Side-chain changes in a minibinder against Cx9C motif-containing protein 4

The target is mitochondrial Cx9C motif-containing protein 4 from Nectriaceae: MASMKTPKDDAEAKPACLPRACAIQDCLTRNNYNDAKCQTAIKALYECCEVFYERNGDEGTTPCCPKPNLLRLKMQQLREGN

The starting design is a 78-residue minibinder: GSKKDERERRRIVARGRRKMLRAVEESPNADDNSRLAVAFLISQLAKAKSAKEAEKKFEAAAVFLRKQHGIDVDAVPD

A model of the two together, with the target as the first chain:
């Protein structure tokens, strides 16, 4: 059971960033799978993923994060409202 | 009752597992993280305690894979 809520704490979870991925799943369940209503949770995941790659390098892996190039694209899309 | 729900739960879990595995196997977008994600989401789906929960977990997993990893579970035929 994890109660960590900061990007630095979440990046140390096992697997890395799991609490943020779980938050997205919970949000989707509450909102009829409309990911547009879950952008805050999604942004929190991406912030965790940025910390994860900063600490572990671009070759690090976790089920919870896109690879770095896709992460960059997803962050750009999120800023543009896509 | 609950025996019918358990049979339906198992059916949903098995179908979801098959679709996620096929989607990641067939996707040009697959990478190490998406393969790990599929394995992890299958394990979470298997933990569902009812057919309703299993359906919700599978639908959330499908959205997560599509949006976060570019893996389209719904493109896989049943």

The target site combines helical residues, including Leu28, Asp35, Leu45 and Tyr46, with Tyr33 in one loop and Gly60 to Lys67 in another. The binder faces it with its second and third helices. All structures here are computed, and each verdict on binding is a prediction from the modelled interface, not a measurement. Each variant is made from the running best, initially the starting design, and compared with it.

Q: Does the Asn33Ile variant improve predicted binding to the target?

A: No, it is a large regression. In binder helix 2, Asn33 hydrogen-bonds to target Tyr53 and the backbone of Thr62 and Cys65. Isoleucine's side chain cannot form such bonds, which may be why the variant has no reliable placement on the target.

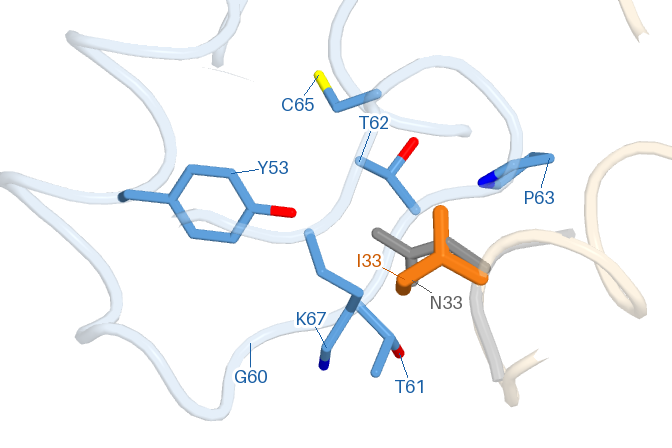
Asn33Ile overlaid on the earlier design's pose near target Tyr53, Thr62 and Cys65, with the old side chain gray, the new one orange and target residues blue. Only one of the repeated predictions is pictured each time, with dashes for its possible hydrogen bonds; only those that persist from model to model count as bonds in the text.

Q: True or false: Glu59Lys is predicted to weaken binding.

A: False, predicted binding becomes much stronger, and this variant is now the running best. In binder helix 3, both the old glutamate and the new lysine rest against target Tyr33, so the contacts do not explain the gain. A positive charge may simply suit that aromatic ring and its surroundings better.

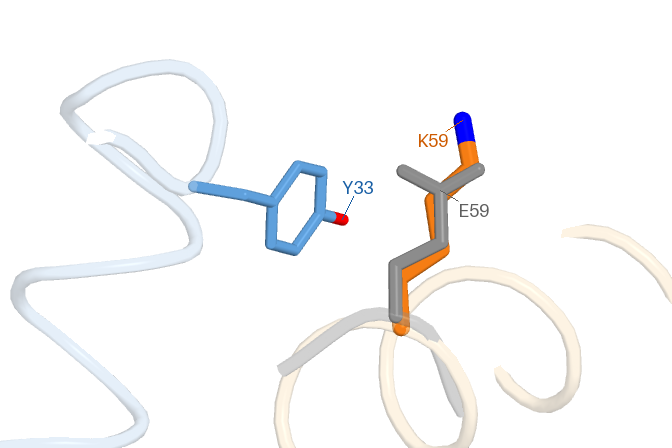
Glu59Lys beside target Tyr33.

Q: Could you check whether the Asn33His version is a better binder than the running best?

A: It is predicted to be a far poorer one. Histidine keeps the hydrogen bonds to target Tyr53 and the Cys65 backbone but loses Thr62, while binder Phe64 loses touch with target Gln25. The ring probably fits this loop less well than asparagine's compact amide.

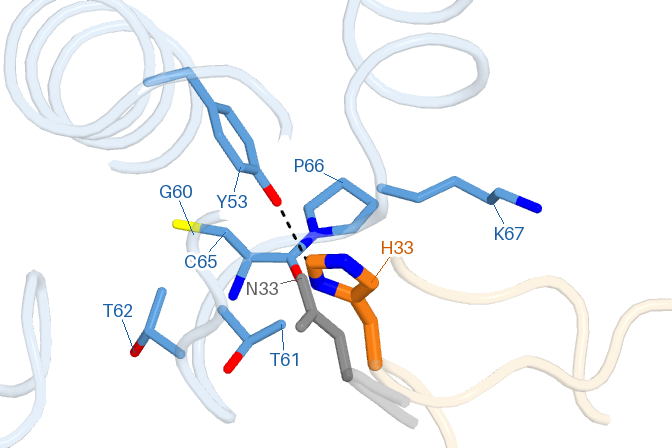
Asn33His with target Tyr53, Thr62 and Cys65.

Q: Is the Phe64Val variant an improvement in modelled binding?

A: No, it is a major step back. From binder helix 3, Phe64 nestles among target Ala21, Ile24, Gln25, Leu45 and Cys64. With valine, the bound arrangement becomes uncertain. Although hydrophobic, it is probably too short to fill this space.

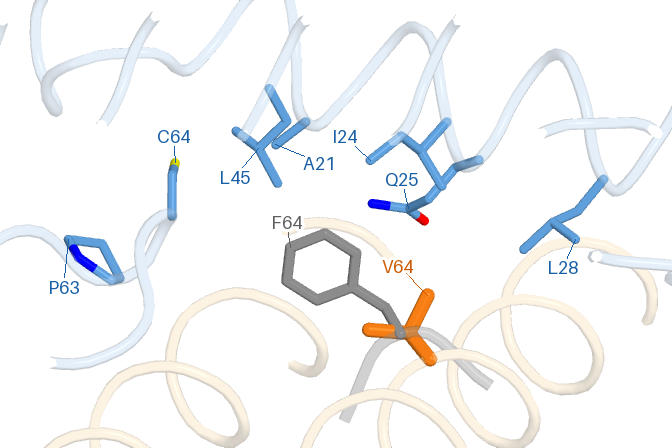
Phe64Val among target Ala21, Ile24 and Leu45.

Q: True or false: Lys67His lowers the expected binding strength.

A: True, and by a lot. Lys67, in binder helix 3, forms a salt bridge with target Asp35, and its backbone hydrogen-bonds to target Lys74. Histidine hydrogen-bonds to Asp35, but the salt bridge and the Lys74 bond disappear, as does binder Asn33's packing against target Thr62. This variant alone cannot tell us which loss matters.

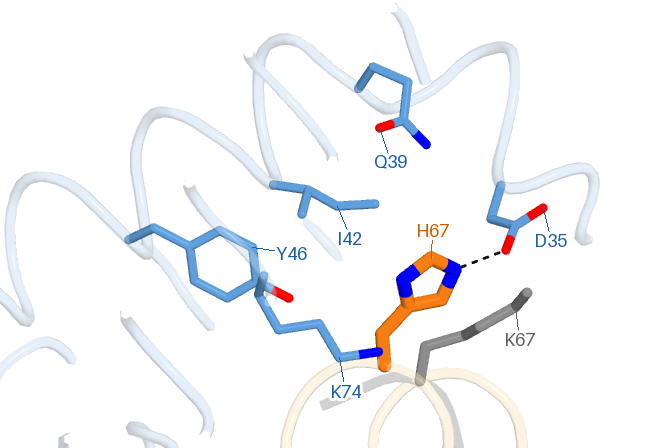
Lys67His near target Asp35 and Lys74.

Q: Would you expect the Phe64His version to bind better than the running best?

A: No, it is predicted to bind far more poorly, and no dependable pose emerges. Histidine keeps a ring but is smaller and more polar than phenylalanine, likely a poor match for the hydrophobic patch around target Ile24 and Leu45.

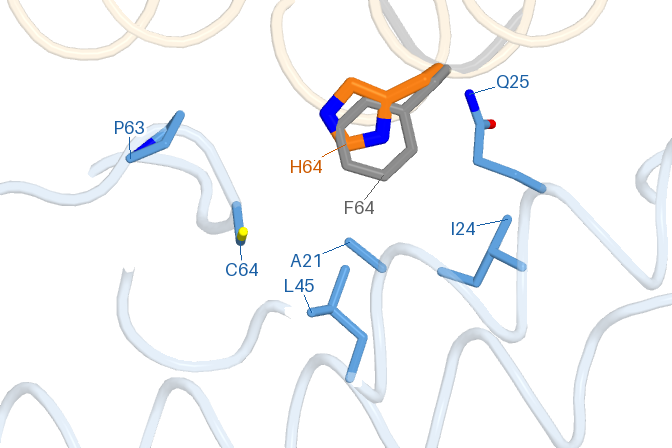
Phe64His overlaid on the earlier design's pose, with target Ala21, Ile24 and Leu45.

Q: Does Val63Leu represent an improvement in computed binding?

A: No, it is a steep regression. Val63, in binder helix 3, lies against target Leu28, and leucine keeps that contact while also reaching target Tyr33. No lost contact explains the drop, though the longer side chain may crowd this spot.

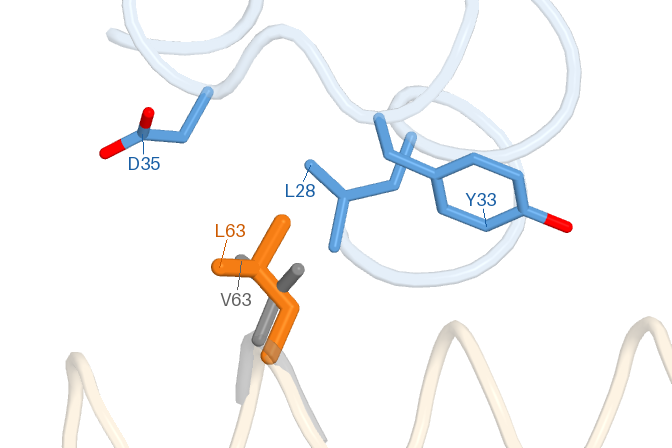
Val63Leu with target Leu28, Tyr33 and Asp35.

Q: True or false: Asn33Glu makes the design a weaker binder.

A: True, it is predicted to be much weaker, and it cannot be placed on the target with confidence. Glutamate is longer than asparagine, charged and unable to donate side-chain hydrogen bonds, so it probably cannot reproduce the links to the target backbone at Thr62 and Cys65.

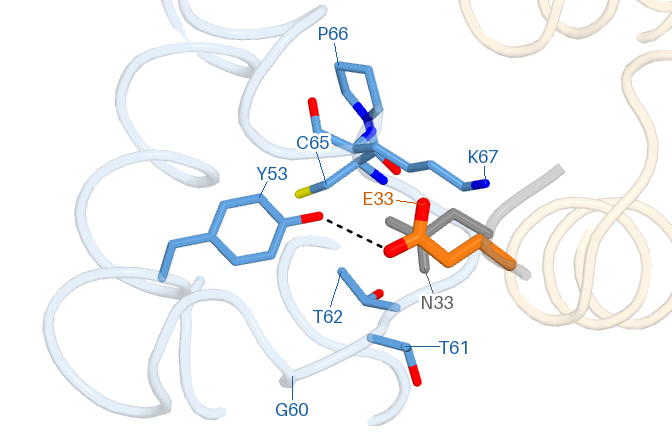
Asn33Glu near target Tyr53, Thr62 and Lys67.

Q: Is the Asn33Gly version a better binder than the running best?

A: No, its predicted binding is far poorer, and its position on the target is unsettled. Glycine removes the side chain that holds target Tyr53 and the neighbouring loop, and it may also loosen binder helix 2.

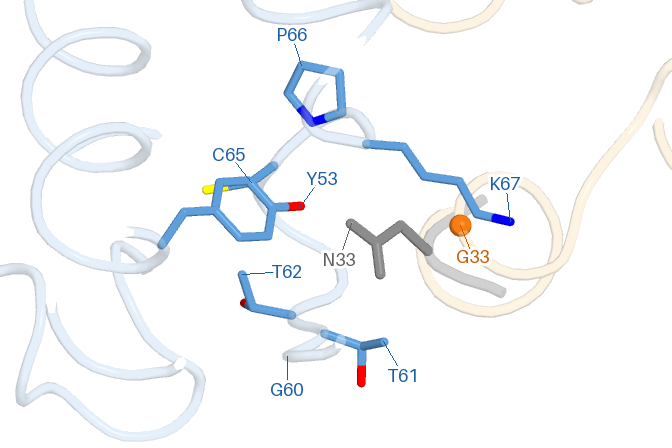
Asn33Gly with target Tyr53, Thr62 and Cys65.

Q: Does the His69Asn variant improve predicted binding?

A: No, it falls sharply. His69, in binder helix 3, hydrogen-bonds to the backbone of target Pro63, whereas asparagine finds no lasting contact, perhaps for lack of reach. Binder Asn33 also loses its hold on target Thr61 and Thr62, suggesting that these binder positions secure the loop together.

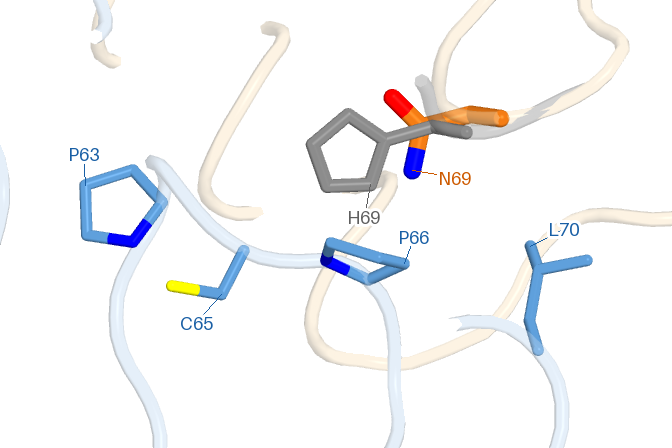
His69Asn near target Pro63, Cys65 and Pro66.

Q: True or false: Asp32Glu weakens modelled binding.

A: False, modelled binding strengthens, and the change joins Glu59Lys in the running best. Asp32, in binder helix 2, only grazes target Thr61, while glutamate settles against it. The charge is the same, so the extra reach is a likely reason.

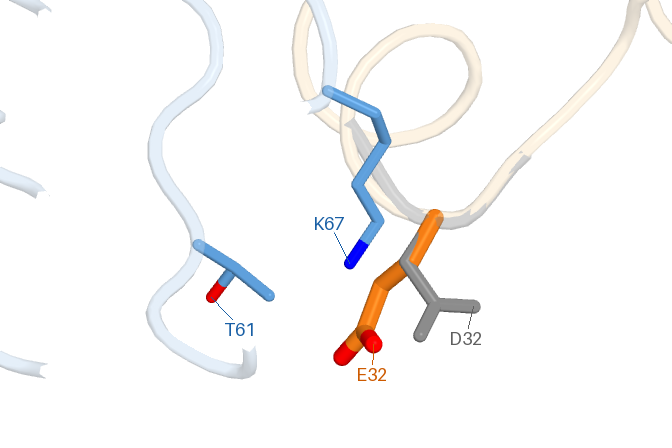
Asp32Glu beside target Thr61 and Lys67.

Q: Can you tell me whether the Gln68Ile version binds better than the running best?

A: It is predicted to, and it becomes the running best. Gln68, in binder helix 3, touches target Leu45 and Tyr46 and hydrogen-bonds to the latter. Isoleucine gives up the bond, keeps the packing and adds target Pro66, suggesting that this patch suits a nonpolar side chain. Elsewhere, binder Val63 and Arg66 gain contact with target Asp35, and binder Lys67 with target Ile42, while binder Ala60 loses a backbone hydrogen bond to target Gln25.

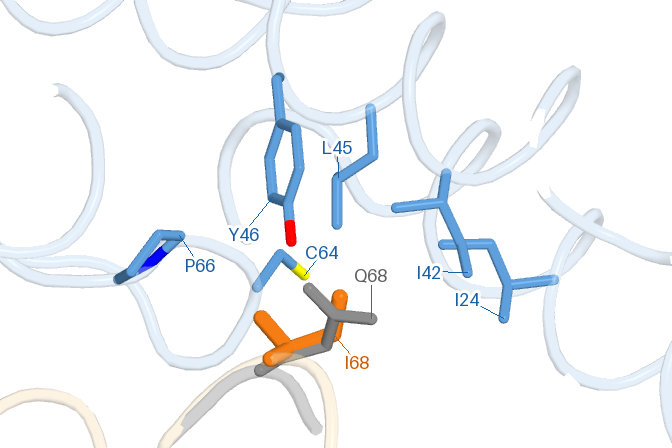
Gln68Ile among target Leu45, Tyr46 and Pro66.

Q: Is Asn33Leu an improvement in expected binding?

A: No, it is a regression. Leucine lies against target Pro66 and Lys67 but makes none of asparagine's hydrogen bonds. Nearby, binder Glu32 loses target Thr61 and binder Asp31 gains a salt bridge to target Lys67. The new contacts apparently fall short of replacing the polar network.

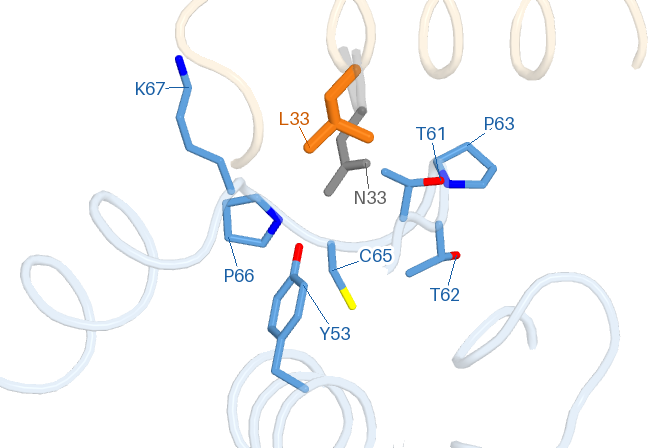
Asn33Leu with target Tyr53, Pro66 and Lys67.

Q: True or false: Ile68Leu gives weaker predicted binding.

A: True, predicted binding weakens. Leucine still meets target Leu45 and Tyr46 but misses Pro66. Since leucine and isoleucine are the same size, the position of the branch probably decides the fit.

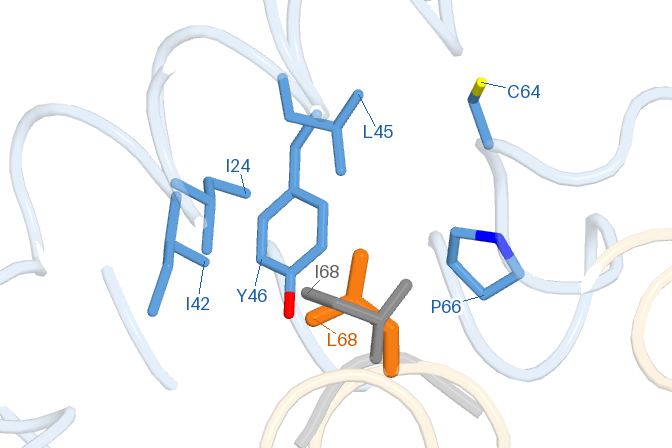
Ile68Leu among target Leu45, Tyr46 and Pro66.

Q: Could you check whether the Lys67Trp version outdoes the running best?

A: It does not, and its computed binding is far poorer. Tryptophan still touches target Asp35 and Ile42 and hydrogen-bonds to Asp35, but like histidine it loses the salt bridge and the backbone bond to target Lys74. Binder Ala60 and Val63 also lose some packing, so the bulky ring may displace helix 3.

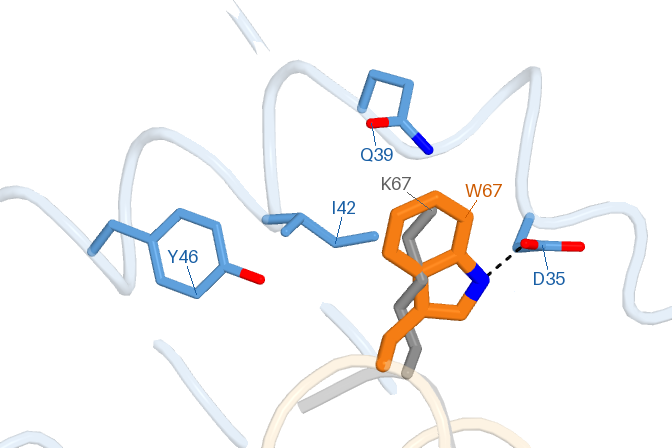
Lys67Trp near target Asp35, Gln39 and Ile42.

Q: Does the Arg66His variant improve binding to the target?

A: No, predicted binding is neither better nor worse, and the running best keeps Arg66. This arginine in binder helix 3 forms a salt bridge with target Asp35, while histidine has no persistent partner. The bridge therefore seems to contribute little.

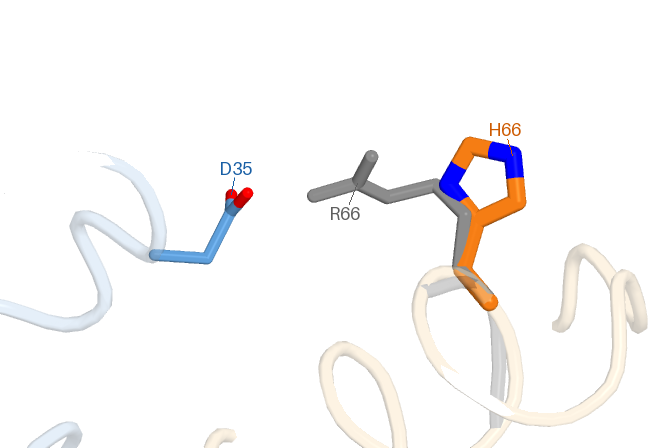
Arg66His with target Asp35.

Q: True or false: Lys67Glu makes the design a weaker binder.

A: False, its predicted binding barely shifts, and the running best keeps Lys67. Glutamate loses the salt bridge and the contact with target Ile42, and brings a like charge close to target Asp35. Unlike histidine and tryptophan, however, it preserves the backbone bond to target Lys74. A flexible side chain that permits this bond may matter more here than charge.

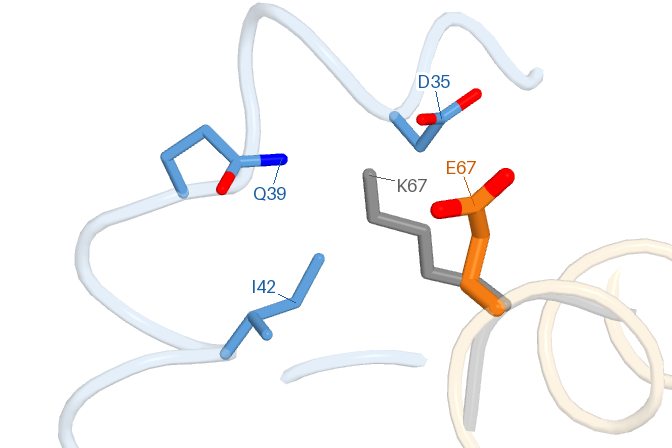
Lys67Glu near target Asp35, Gln39 and Ile42.

Q: Is the Val63Ala version expected to bind better than the running best?

A: No, they are on par, and the change is not carried forward. Alanine still touches target Leu28 but loses Asp35, while binder Ile68 picks up target Ile42. Given the leucine result, position 63 appears to tolerate shrinking better than growing.

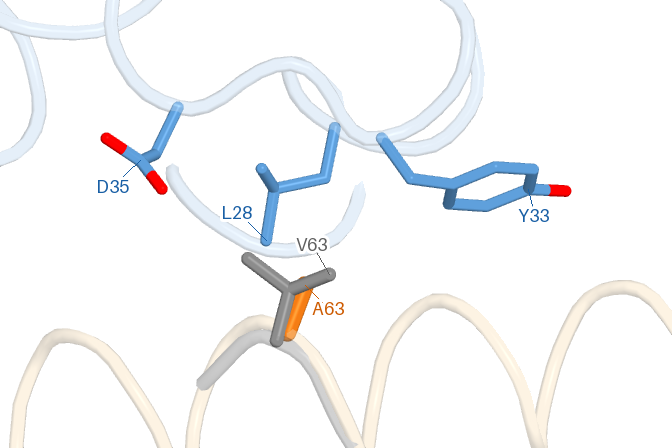
Val63Ala with target Leu28, Tyr33 and Asp35.

The best design overall carries Asp32Glu, Glu59Lys and Gln68Ile, and is predicted to bind far better than the start: GSKKDERERRRIVARGRRKMLRAVEESPNADENSRLAVAFLISQLAKAKSAKEAEKKFKAAAVFLRKIHGIDVDAVPD

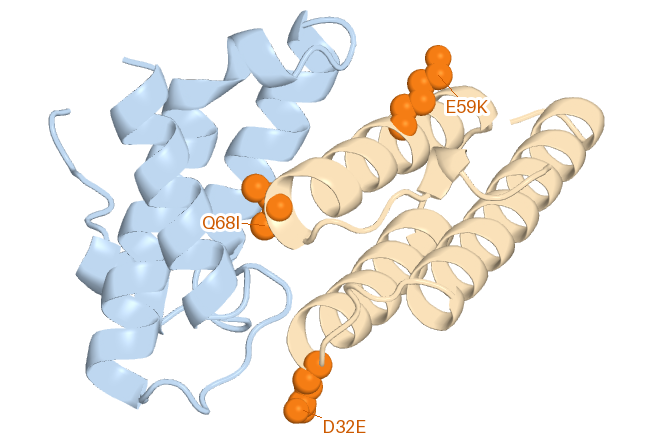
The final complex, with the target pale blue, the binder pale orange and the side chains changed by Asp32Glu, Glu59Lys and Gln68Ile as orange spheres.

For this target, the predictions favor a binder that pairs hydrogen bonds to a loop backbone with well-fitted hydrophobic packing. Binder Asn33 and His69 hold the target loop at Thr62, Pro63 and Cys65, and Phe64 fills the patch around target Ile24 and Leu45. Every replacement tried at these three binder positions lowers predicted binding. Binder Leu36, Ala37 and Phe40 also cover target Pro63, though no variant tests them.

The predictions further favor lysine over glutamate at binder position 59 beside target Tyr33, glutamate over aspartate at 32 beside target Thr61, and isoleucine at 68 against target Leu45, Tyr46 and Pro66. They favor a small side chain at binder position 63 and a flexible one at 67, while the individual salt bridges to target Asp35 appear dispensable. In the binder, they argue against giving up the amide at 33, adding bulk at 63, shrinking 64 or 69, and placing a ring at 67.